The starting design is a nanobody that sits against two helices and an N-terminal strand of its target, toxin RelE from Bacillota.

Target sequence: MKKYEIEFYEDKKGQSQIVDWIKELDSNPTKENKSTLKKLYYQMERLEYDGTFIGEPLVKQIEGKIWELRPIPNRVFFATLEDNQLILLHQFRKKSQKTPKREIEQAKRELVDWLERKKG

Starting design: EVQLVESGGGLVQPGGSLRLSCAASGFTFGLNVMSWVRQAPGKGLEWIGRILLAGITEYNPSLKSLVTISRDNSKNTLYLQMNSLRAEDTATYYCARNKKRTSGELDIWGQGTTVTVSS

Co-folded model of the target and the binder:
Amino acid sequence: MKKYEIEFYEDKKGQSQIVDWIKELDSNPTKENKSTLKKLYYQMERLEYDGTFIGEPLVKQIEGKIWELRPIPNRVFFATLEDNQLILLHQFRKKSQKTPKREIEQAKRELVDWLERKKG
Amino acid sequence: EVQLVESGGGLVQPGGSLRLSCAASGFTFGLNVMSWVRQAPGKGLEWIGRILLAGITEYNPSLKSLVTISRDNSKNTLYLQMNSLRAEDTATYYCARNKKRTSGELDIWGQGTTVTVSS
């Protein structure tokens, strides 16, 4: 039985960068795009069963509640929440070994926004 | 508008094969677990199986030798392949959307397509 629930971050306009990214990949099903979606969906399923206990190389803790999911060459930042909830924040393509500070700060802003609007 | 439309039903001889399609619209198909359910005349609903985002399938054990579920996210379409059909497989076949990836609850249903297995 799956223990964790995955939600996708939506901004104040109801838009989700991750959902838009997935739609883009689905609409143009190249070999690379299909491979990316398979990696993402497999890793989401693993998260739903075991959460962050799946460990590296699939997930990496970045800072506090912020983690990164690794459907390479892409990254998806997510956060651990109460009641076995996980929130996927946004995707970016990693071009170097270092995670850009800008992406981490964006993930922090998205988490704060989500907690203030969706959890109350 | 969220919509599921099944097609491909009809009359088939015993031992035959049939592929059903379910066209989805109004939601992000690739992010949803999808199910097939059937209802024989005068009987209750019987869960056939479901397909997860990664393409992993889970089947009713009594039906798993007869059916294969697949999906094509680029076409927003769910499929049910049925083989070696028997008279007892006569039913209305529904596609349905699982409400959550982690639950078996079904929140959106198609109108169904009828399969009749008869000589």

With each chain numbered sequentially, the binder's Leu31 (CDR1) rests on target Phe8, Val19 and Ile22, its Leu53 (CDR2) meets target Tyr41, and its Arg101 (CDR3) pairs with target Glu48. All structures and effects on binding here are computed, not measured. Each round alters the parent, the best design so far.

## Round 1: V33D and L52G

Binder Val33 has no steady contact, and Leu52 grazes target Glu45. Would the V33D, L52G variant be preferred over the parent? Yes, it is predicted to bind far better and becomes the parent. Asp33 forms a salt bridge with target Lys2, despite nearby Glu45 and Glu48. Glycine may make room for this approach, though the replacements are not separated here.

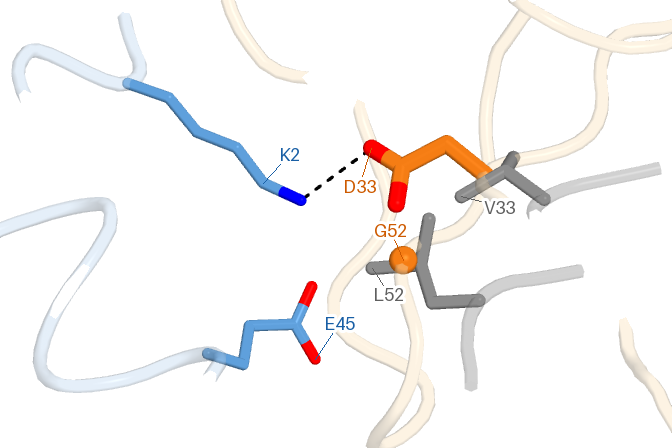
V33D and L52G (old side chains gray, new orange) beside target Lys2 and Glu45 (blue). In every panel, a dashed line is a polar contact in that particular model; the text follows the consensus of the predictions, so the two can differ.

## Round 2: R101N

Binder Arg101 pairs with target Glu48 and hydrogen-bonds to the Ile6 backbone. Is R101N bad news for binding? Neither good nor bad, by prediction, so the parent stays. Asparagine keeps the backbone bond and reaches target Glu5 and Glu7, perhaps offsetting the lost salt bridge.

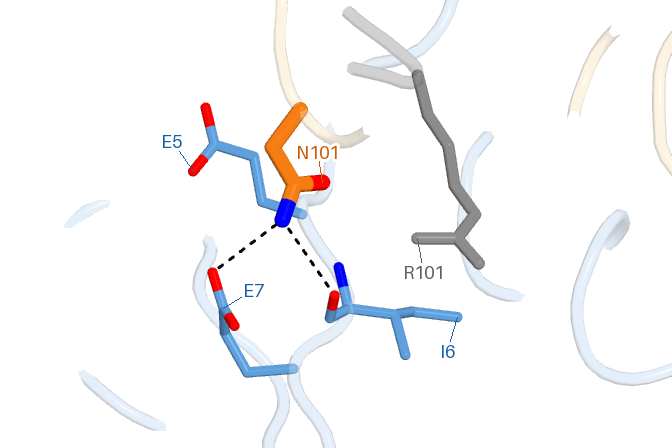
R101N, poses overlaid, near target Glu5, Ile6 and Glu7.

## Round 3: R101W

R101W removes the same binder arginine from target Ile6 and Glu48. Is it beneficial, detrimental or neutral? Detrimental to predicted binding. Tryptophan lies against target Ile6, Phe8 and Met44, but that apparently cannot replace the polar bonds arginine or asparagine makes.

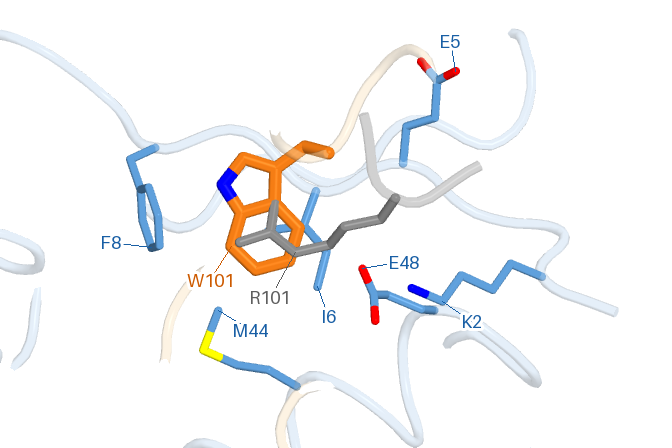
R101W near target Ile6, Phe8, Met44 and Glu48.

## Round 4: L31N and T102S

Binder Leu31 touches target Phe8, Ile22 and Tyr41, while binder Thr102 hydrogen-bonds to target Glu5. What is the net effect of L31N with T102S? A large predicted loss. The pose shifts, Asn31 bonds to target Lys23, and Ser102 keeps little contact. Losing leucine's hydrophobic packing is one plausible cause.

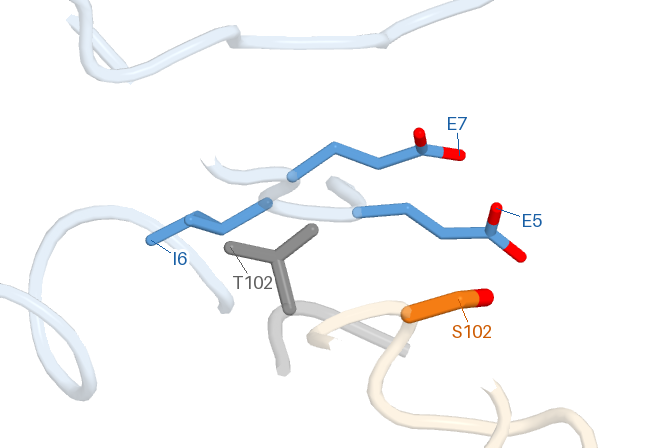
T102S, poses overlaid, near target Glu5, Ile6 and Glu7.

## Round 5: A54N

Binder Ala54 sits against target Tyr42 and Glu45. Is A54N worth synthesizing for tighter binding? Probably not; predicted binding looks unchanged. Asparagine keeps both contacts and the backbone bond to target Glu45, seemingly adding little.

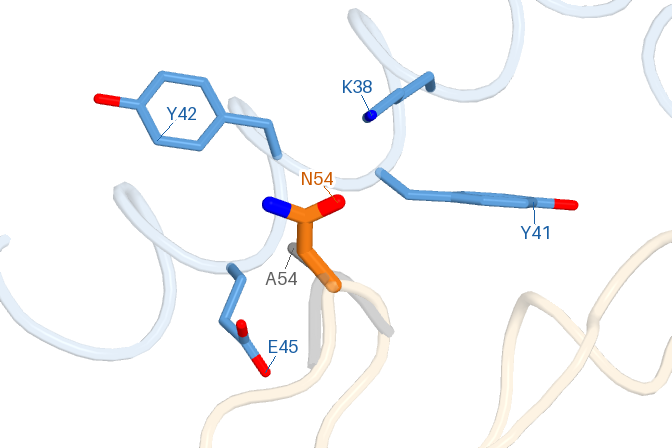
A54N near target Tyr42 and Glu45.

## Round 6: A54L

A54L replaces that same binder alanine beside target Tyr42 and Glu45. Should you expect a boost? No, expect a steep decline, with no reliable pose. Since similarly sized asparagine fits, leucine's shape or lack of polarity may be the trouble.

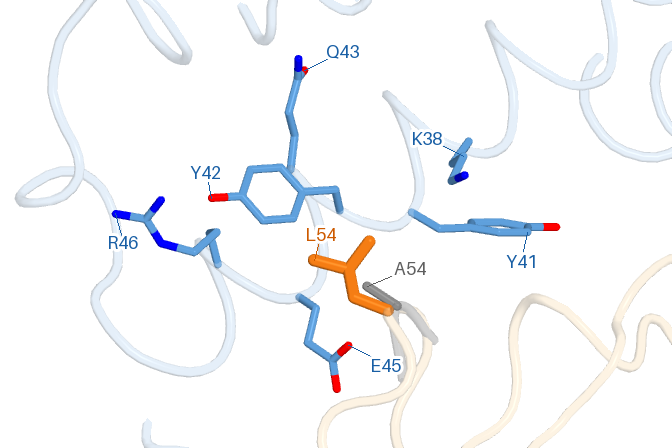
A54L, laid onto the parent's pose, near target Tyr42 and Glu45.

## Round 7: K100R

Binder Lys100 leans on target Glu5. Would K100R be preferred over the parent? Yes, it is predicted to bind better and is carried forward. Arginine adds a salt bridge to that glutamate, probably because its broad charged tip reaches the carboxylate more readily.

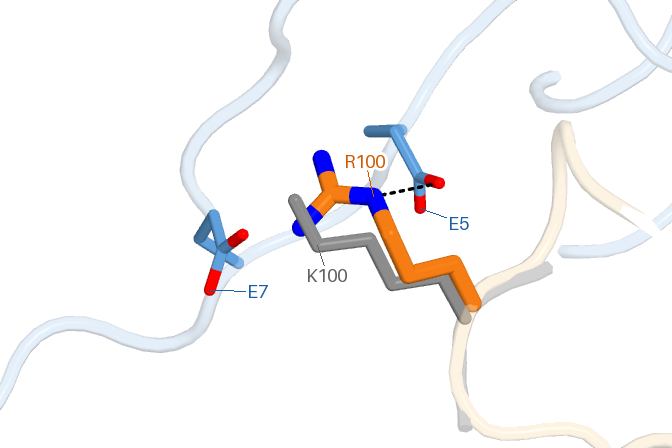
K100R near target Glu5 and Glu7.

## Round 8: G52L and I56T

Binder Gly52 skims target Lys2 and Glu45, and binder Ile56 rests on target Glu45 and Tyr49. Is G52L with I56T bad news? Yes, predicted binding weakens. Leu52 presses on all three target residues and Thr56 hydrogen-bonds to Glu45, while binder Arg100 loses its salt bridge. The added bulk may unsettle the fit.

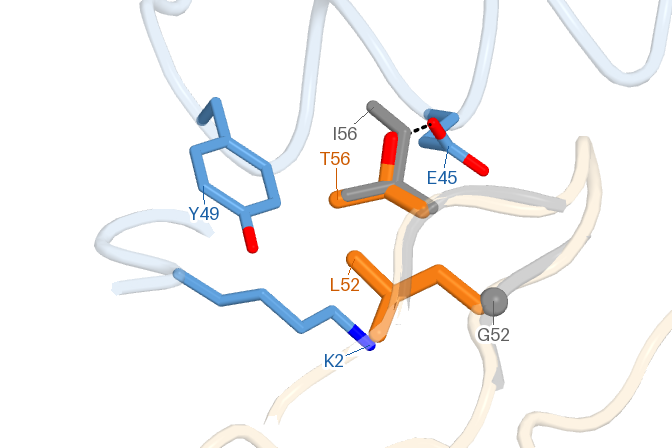
G52L and I56T near target Lys2, Glu45 and Tyr49.

## Round 9: L31V and R101W

Binder Leu31 contacts target Phe8, Ile22, Tyr41 and Met44; binder Arg101 pairs with target Glu48. Is L31V with R101W beneficial, detrimental or neutral? Strongly detrimental, by prediction. Val31 retains only target Phe8, and Trp101 lies on target Glu7. Reduced packing and the lost salt bridge may both contribute.

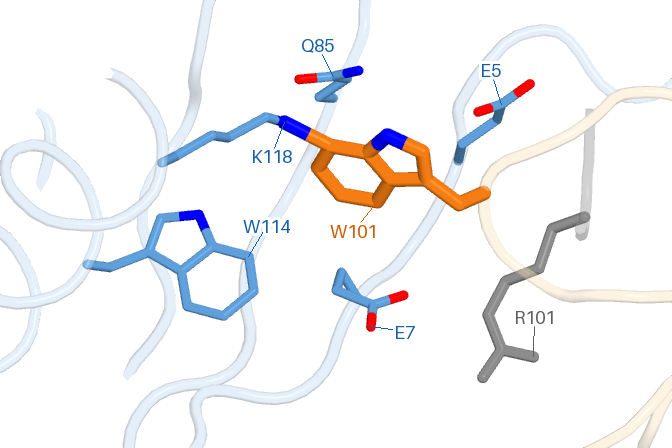
R101W, poses overlaid, near target Glu5 and Glu7.

## Round 10: G30Y

Binder Gly30 only brushes target Tyr41. What is the net effect of G30Y? A large loss in modelled binding. Tyrosine reaches target Ile22, Asp26 and Tyr41, but binder Leu31 loses target Tyr41 and Met44, suggesting that the ring displaces a more useful neighbour.

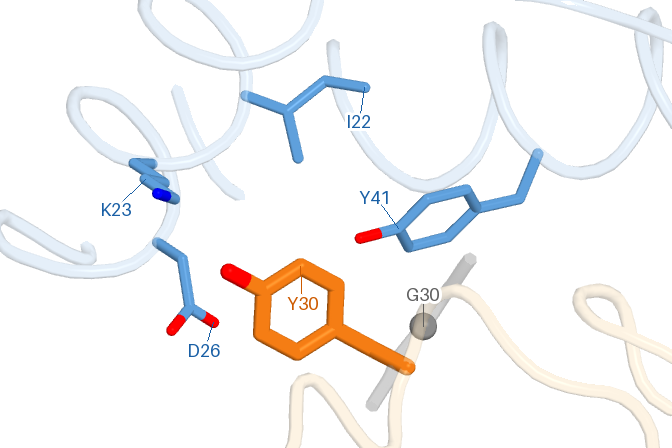
G30Y near target Ile22, Asp26 and Tyr41.

## Round 11: D33E and G52A

Binder Asp33 pairs with target Lys2, which binder Gly52 scarcely meets. Is D33E with G52A worth synthesizing? No, it is predicted to bind far worse. Glu33 keeps the salt bridge, but binder Leu53 loses its hold on target Met44 and Glu45. Both replacements add bulk where space appears scarce.

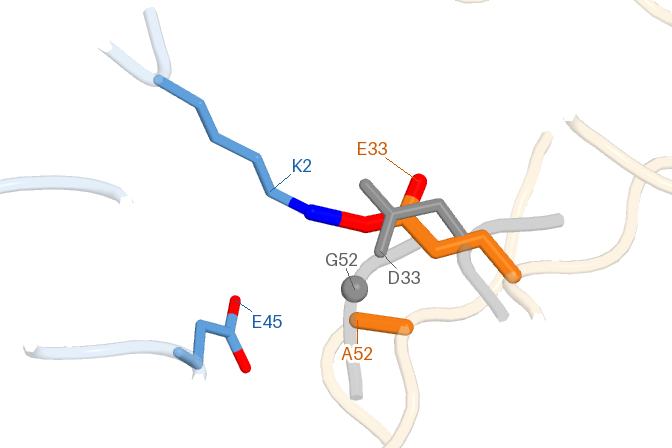
D33E and G52A near target Lys2 and Glu45.

## Round 12: G30T and D33E

Binder Gly30 grazes target Tyr41, and binder Asp33 pairs with target Lys2. Should you expect a boost from G30T with D33E? No, expect a sharp decline. Thr30 hydrogen-bonds to target Tyr41, and Glu33 keeps its bridge but nears target Glu45 as well as Glu48. Crowding, repulsion or both could be responsible.

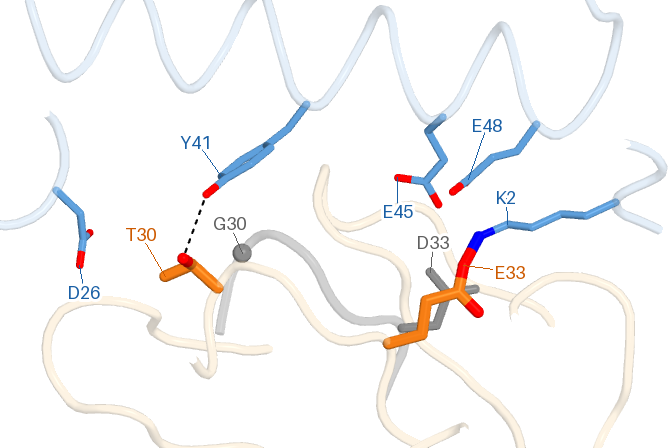
G30T and D33E near target Lys2, Tyr41, Glu45 and Glu48.

## Round 13: L53M

Binder Leu53 lies against target Tyr41 and Met44. Would L53M be preferred over the parent? No, neither is predicted to bind better. Methionine keeps these contacts and also leans on target Glu45, apparently doing the same hydrophobic job.

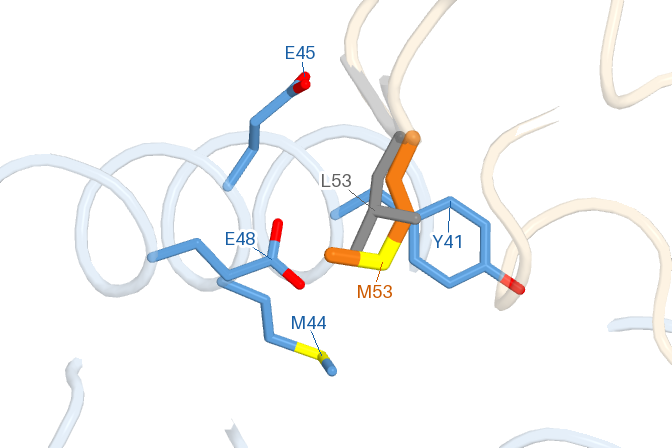
L53M near target Tyr41, Met44 and Glu45.

## Round 14: E58D and T102S

Binder Glu58 and Thr102 hydrogen-bond to target Tyr49 and Glu5, respectively. Is E58D with T102S bad news? No, the prediction is neither good nor bad. Both bonds disappear, so they seem dispensable, although new contacts from binder Arg100 may compensate. This points toward L31N as the main problem in round 4.

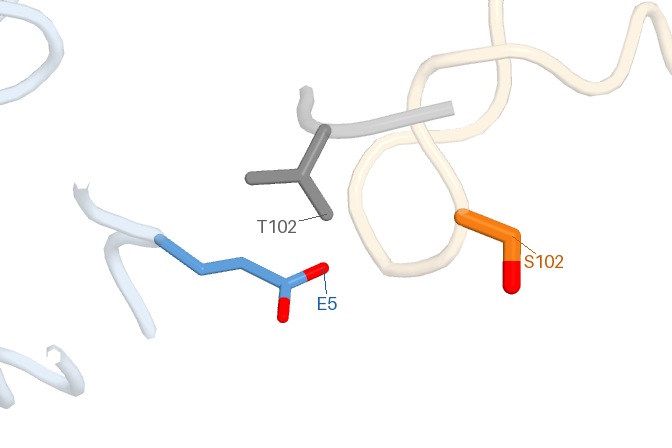
T102S, poses overlaid, near target Glu5.

## Round 15: R100K and R101Y

Binder Arg100 and Arg101 form salt bridges with target Glu5 and Glu48, respectively. Is R100K with R101Y beneficial, detrimental or neutral? Strongly detrimental to computed binding. Lys100 finds no steady partner, and Tyr101 rests on target Ile6 and Glu7. Losing both bridges is a likely reason.

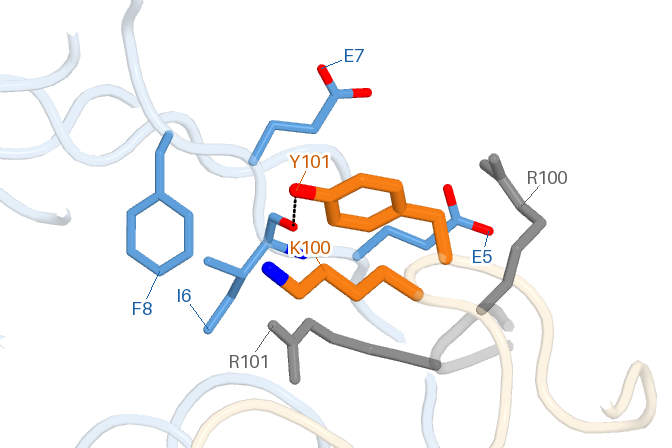
R100K and R101Y, poses overlaid, near target Glu5, Ile6 and Glu7.

## Round 16: A54K and T102L

Binder Ala54 touches target Tyr42 and Glu45, while binder Thr102 lines target Lys3, Tyr4 and Glu5. What is the net effect of A54K with T102L? A large predicted loss. No dependable pose emerges, so contacts cannot explain it.

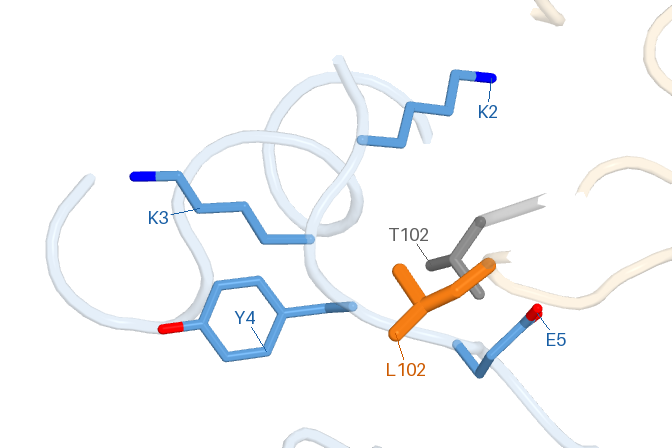
T102L, laid onto the parent's pose, near target Lys3, Tyr4 and Glu5.

## Round 17: G52L

Binder Gly52 makes only glancing contact with target Lys2 and Glu45. Is G52L alone worth synthesizing? No, predicted binding is far worse. Leucine meets target Glu45 and Tyr49, but binder Ala54, Gly55 and Ile56 each lose a contact with that glutamate. Glycine probably lets the loop settle close.

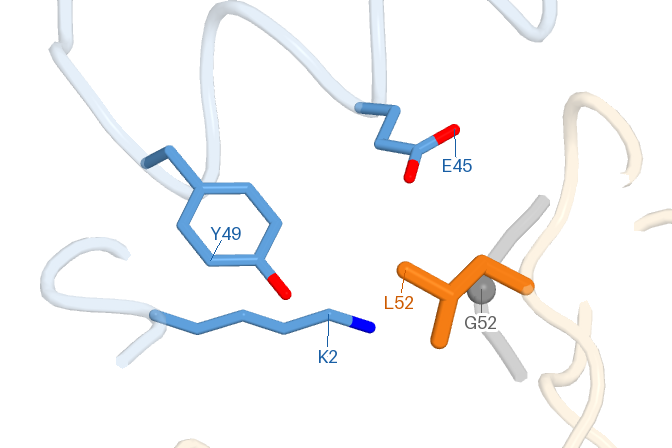
G52L near target Lys2, Glu45 and Tyr49.

## Round 18: L53Y and T102N

Binder Leu53 rests on target Tyr41 and Met44, and binder Thr102 bonds to target Glu5. Should you expect a boost from L53Y with T102N? No, expect a decline. Tyr53 gains a hydrogen bond to target Glu48, while Asn102 hardly engages. The pose shifts and binder Leu31 loses most of its packing, which probably outweighs the gain.

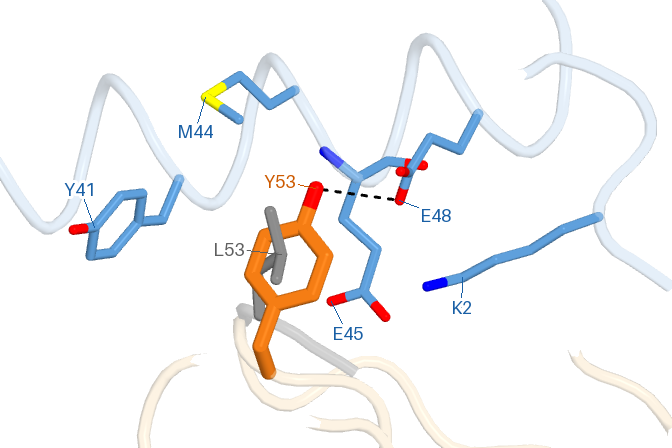
L53Y near target Tyr41, Met44, Glu45 and Glu48.

## Round 19: T28I and I56N

Binder Thr28 skims target Ile22, Lys23 and Tyr41; binder Ile56 rests on target Glu45 and Tyr49. Would T28I with I56N be preferred over the parent? Yes, it is predicted to bind better, and both are kept. Ile28 settles onto target Ile22 and Lys23, while Asn56 hydrogen-bonds to target Tyr49 and, through its backbone, Glu45. Either replacement could supply the gain.

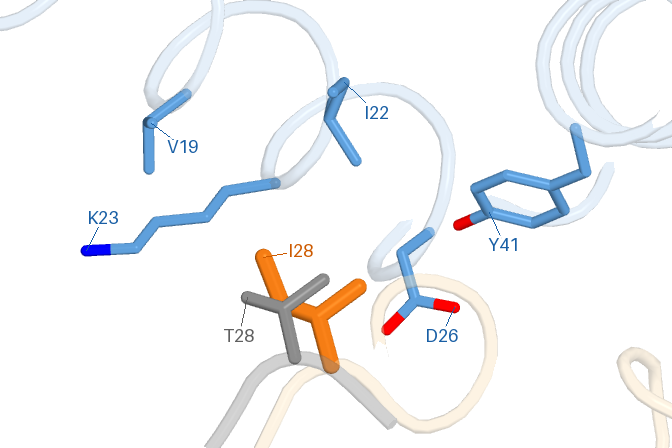
T28I near target Ile22, Lys23 and Tyr41.

## The final design and what the target wants

The best design carries T28I, V33D, L52G, I56N and K100R, and is predicted to bind far better than the start.

Final sequence: EVQLVESGGGLVQPGGSLRLSCAASGFIFGLNDMSWVRQAPGKGLEWIGRIGLAGNTEYNPSLKSLVTISRDNSKNTLYLQMNSLRAEDTATYYCARNKRRTSGELDIWGQGTTVTVSS

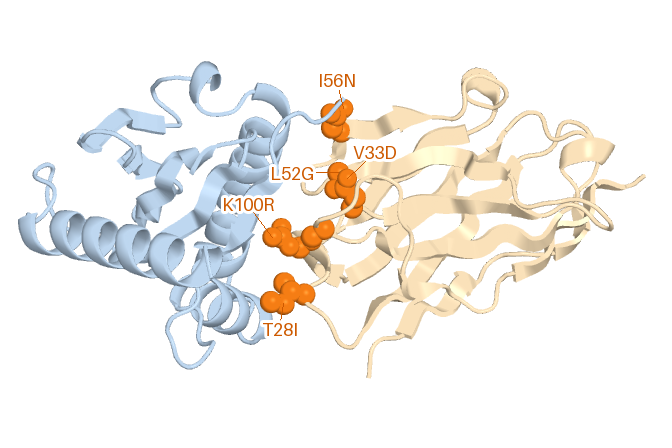
The final complex, with target pale blue, binder pale orange and changed side chains as orange spheres.

In the binder's CDR1, the predictions favor leucine at 31, filling the hydrophobic patch of target Phe8, Ile22, Tyr41 and Met44, and a short acid at 33 facing target Lys2. In CDR2 they favor glycine at 52, leucine or methionine at 53, and alanine or asparagine at 54, keeping the backbone close to target Glu45. Binder Ile28 and Asn56 are favored as a pair.

In CDR3 they favor arginine at 100 and arginine or asparagine at 101, along the target's acidic strand. The exact partners vary: in the final model, binder Arg100 meets target Ile6 and Phe8, while binder Arg101 pairs with target Glu7.

The predictions argue against bulk at binder positions 30 and 52, leucine at 54 and aromatic rings at 101. Shrinking Leu31 or lengthening Asp33 also looks unfavorable, though each is tested only alongside another replacement.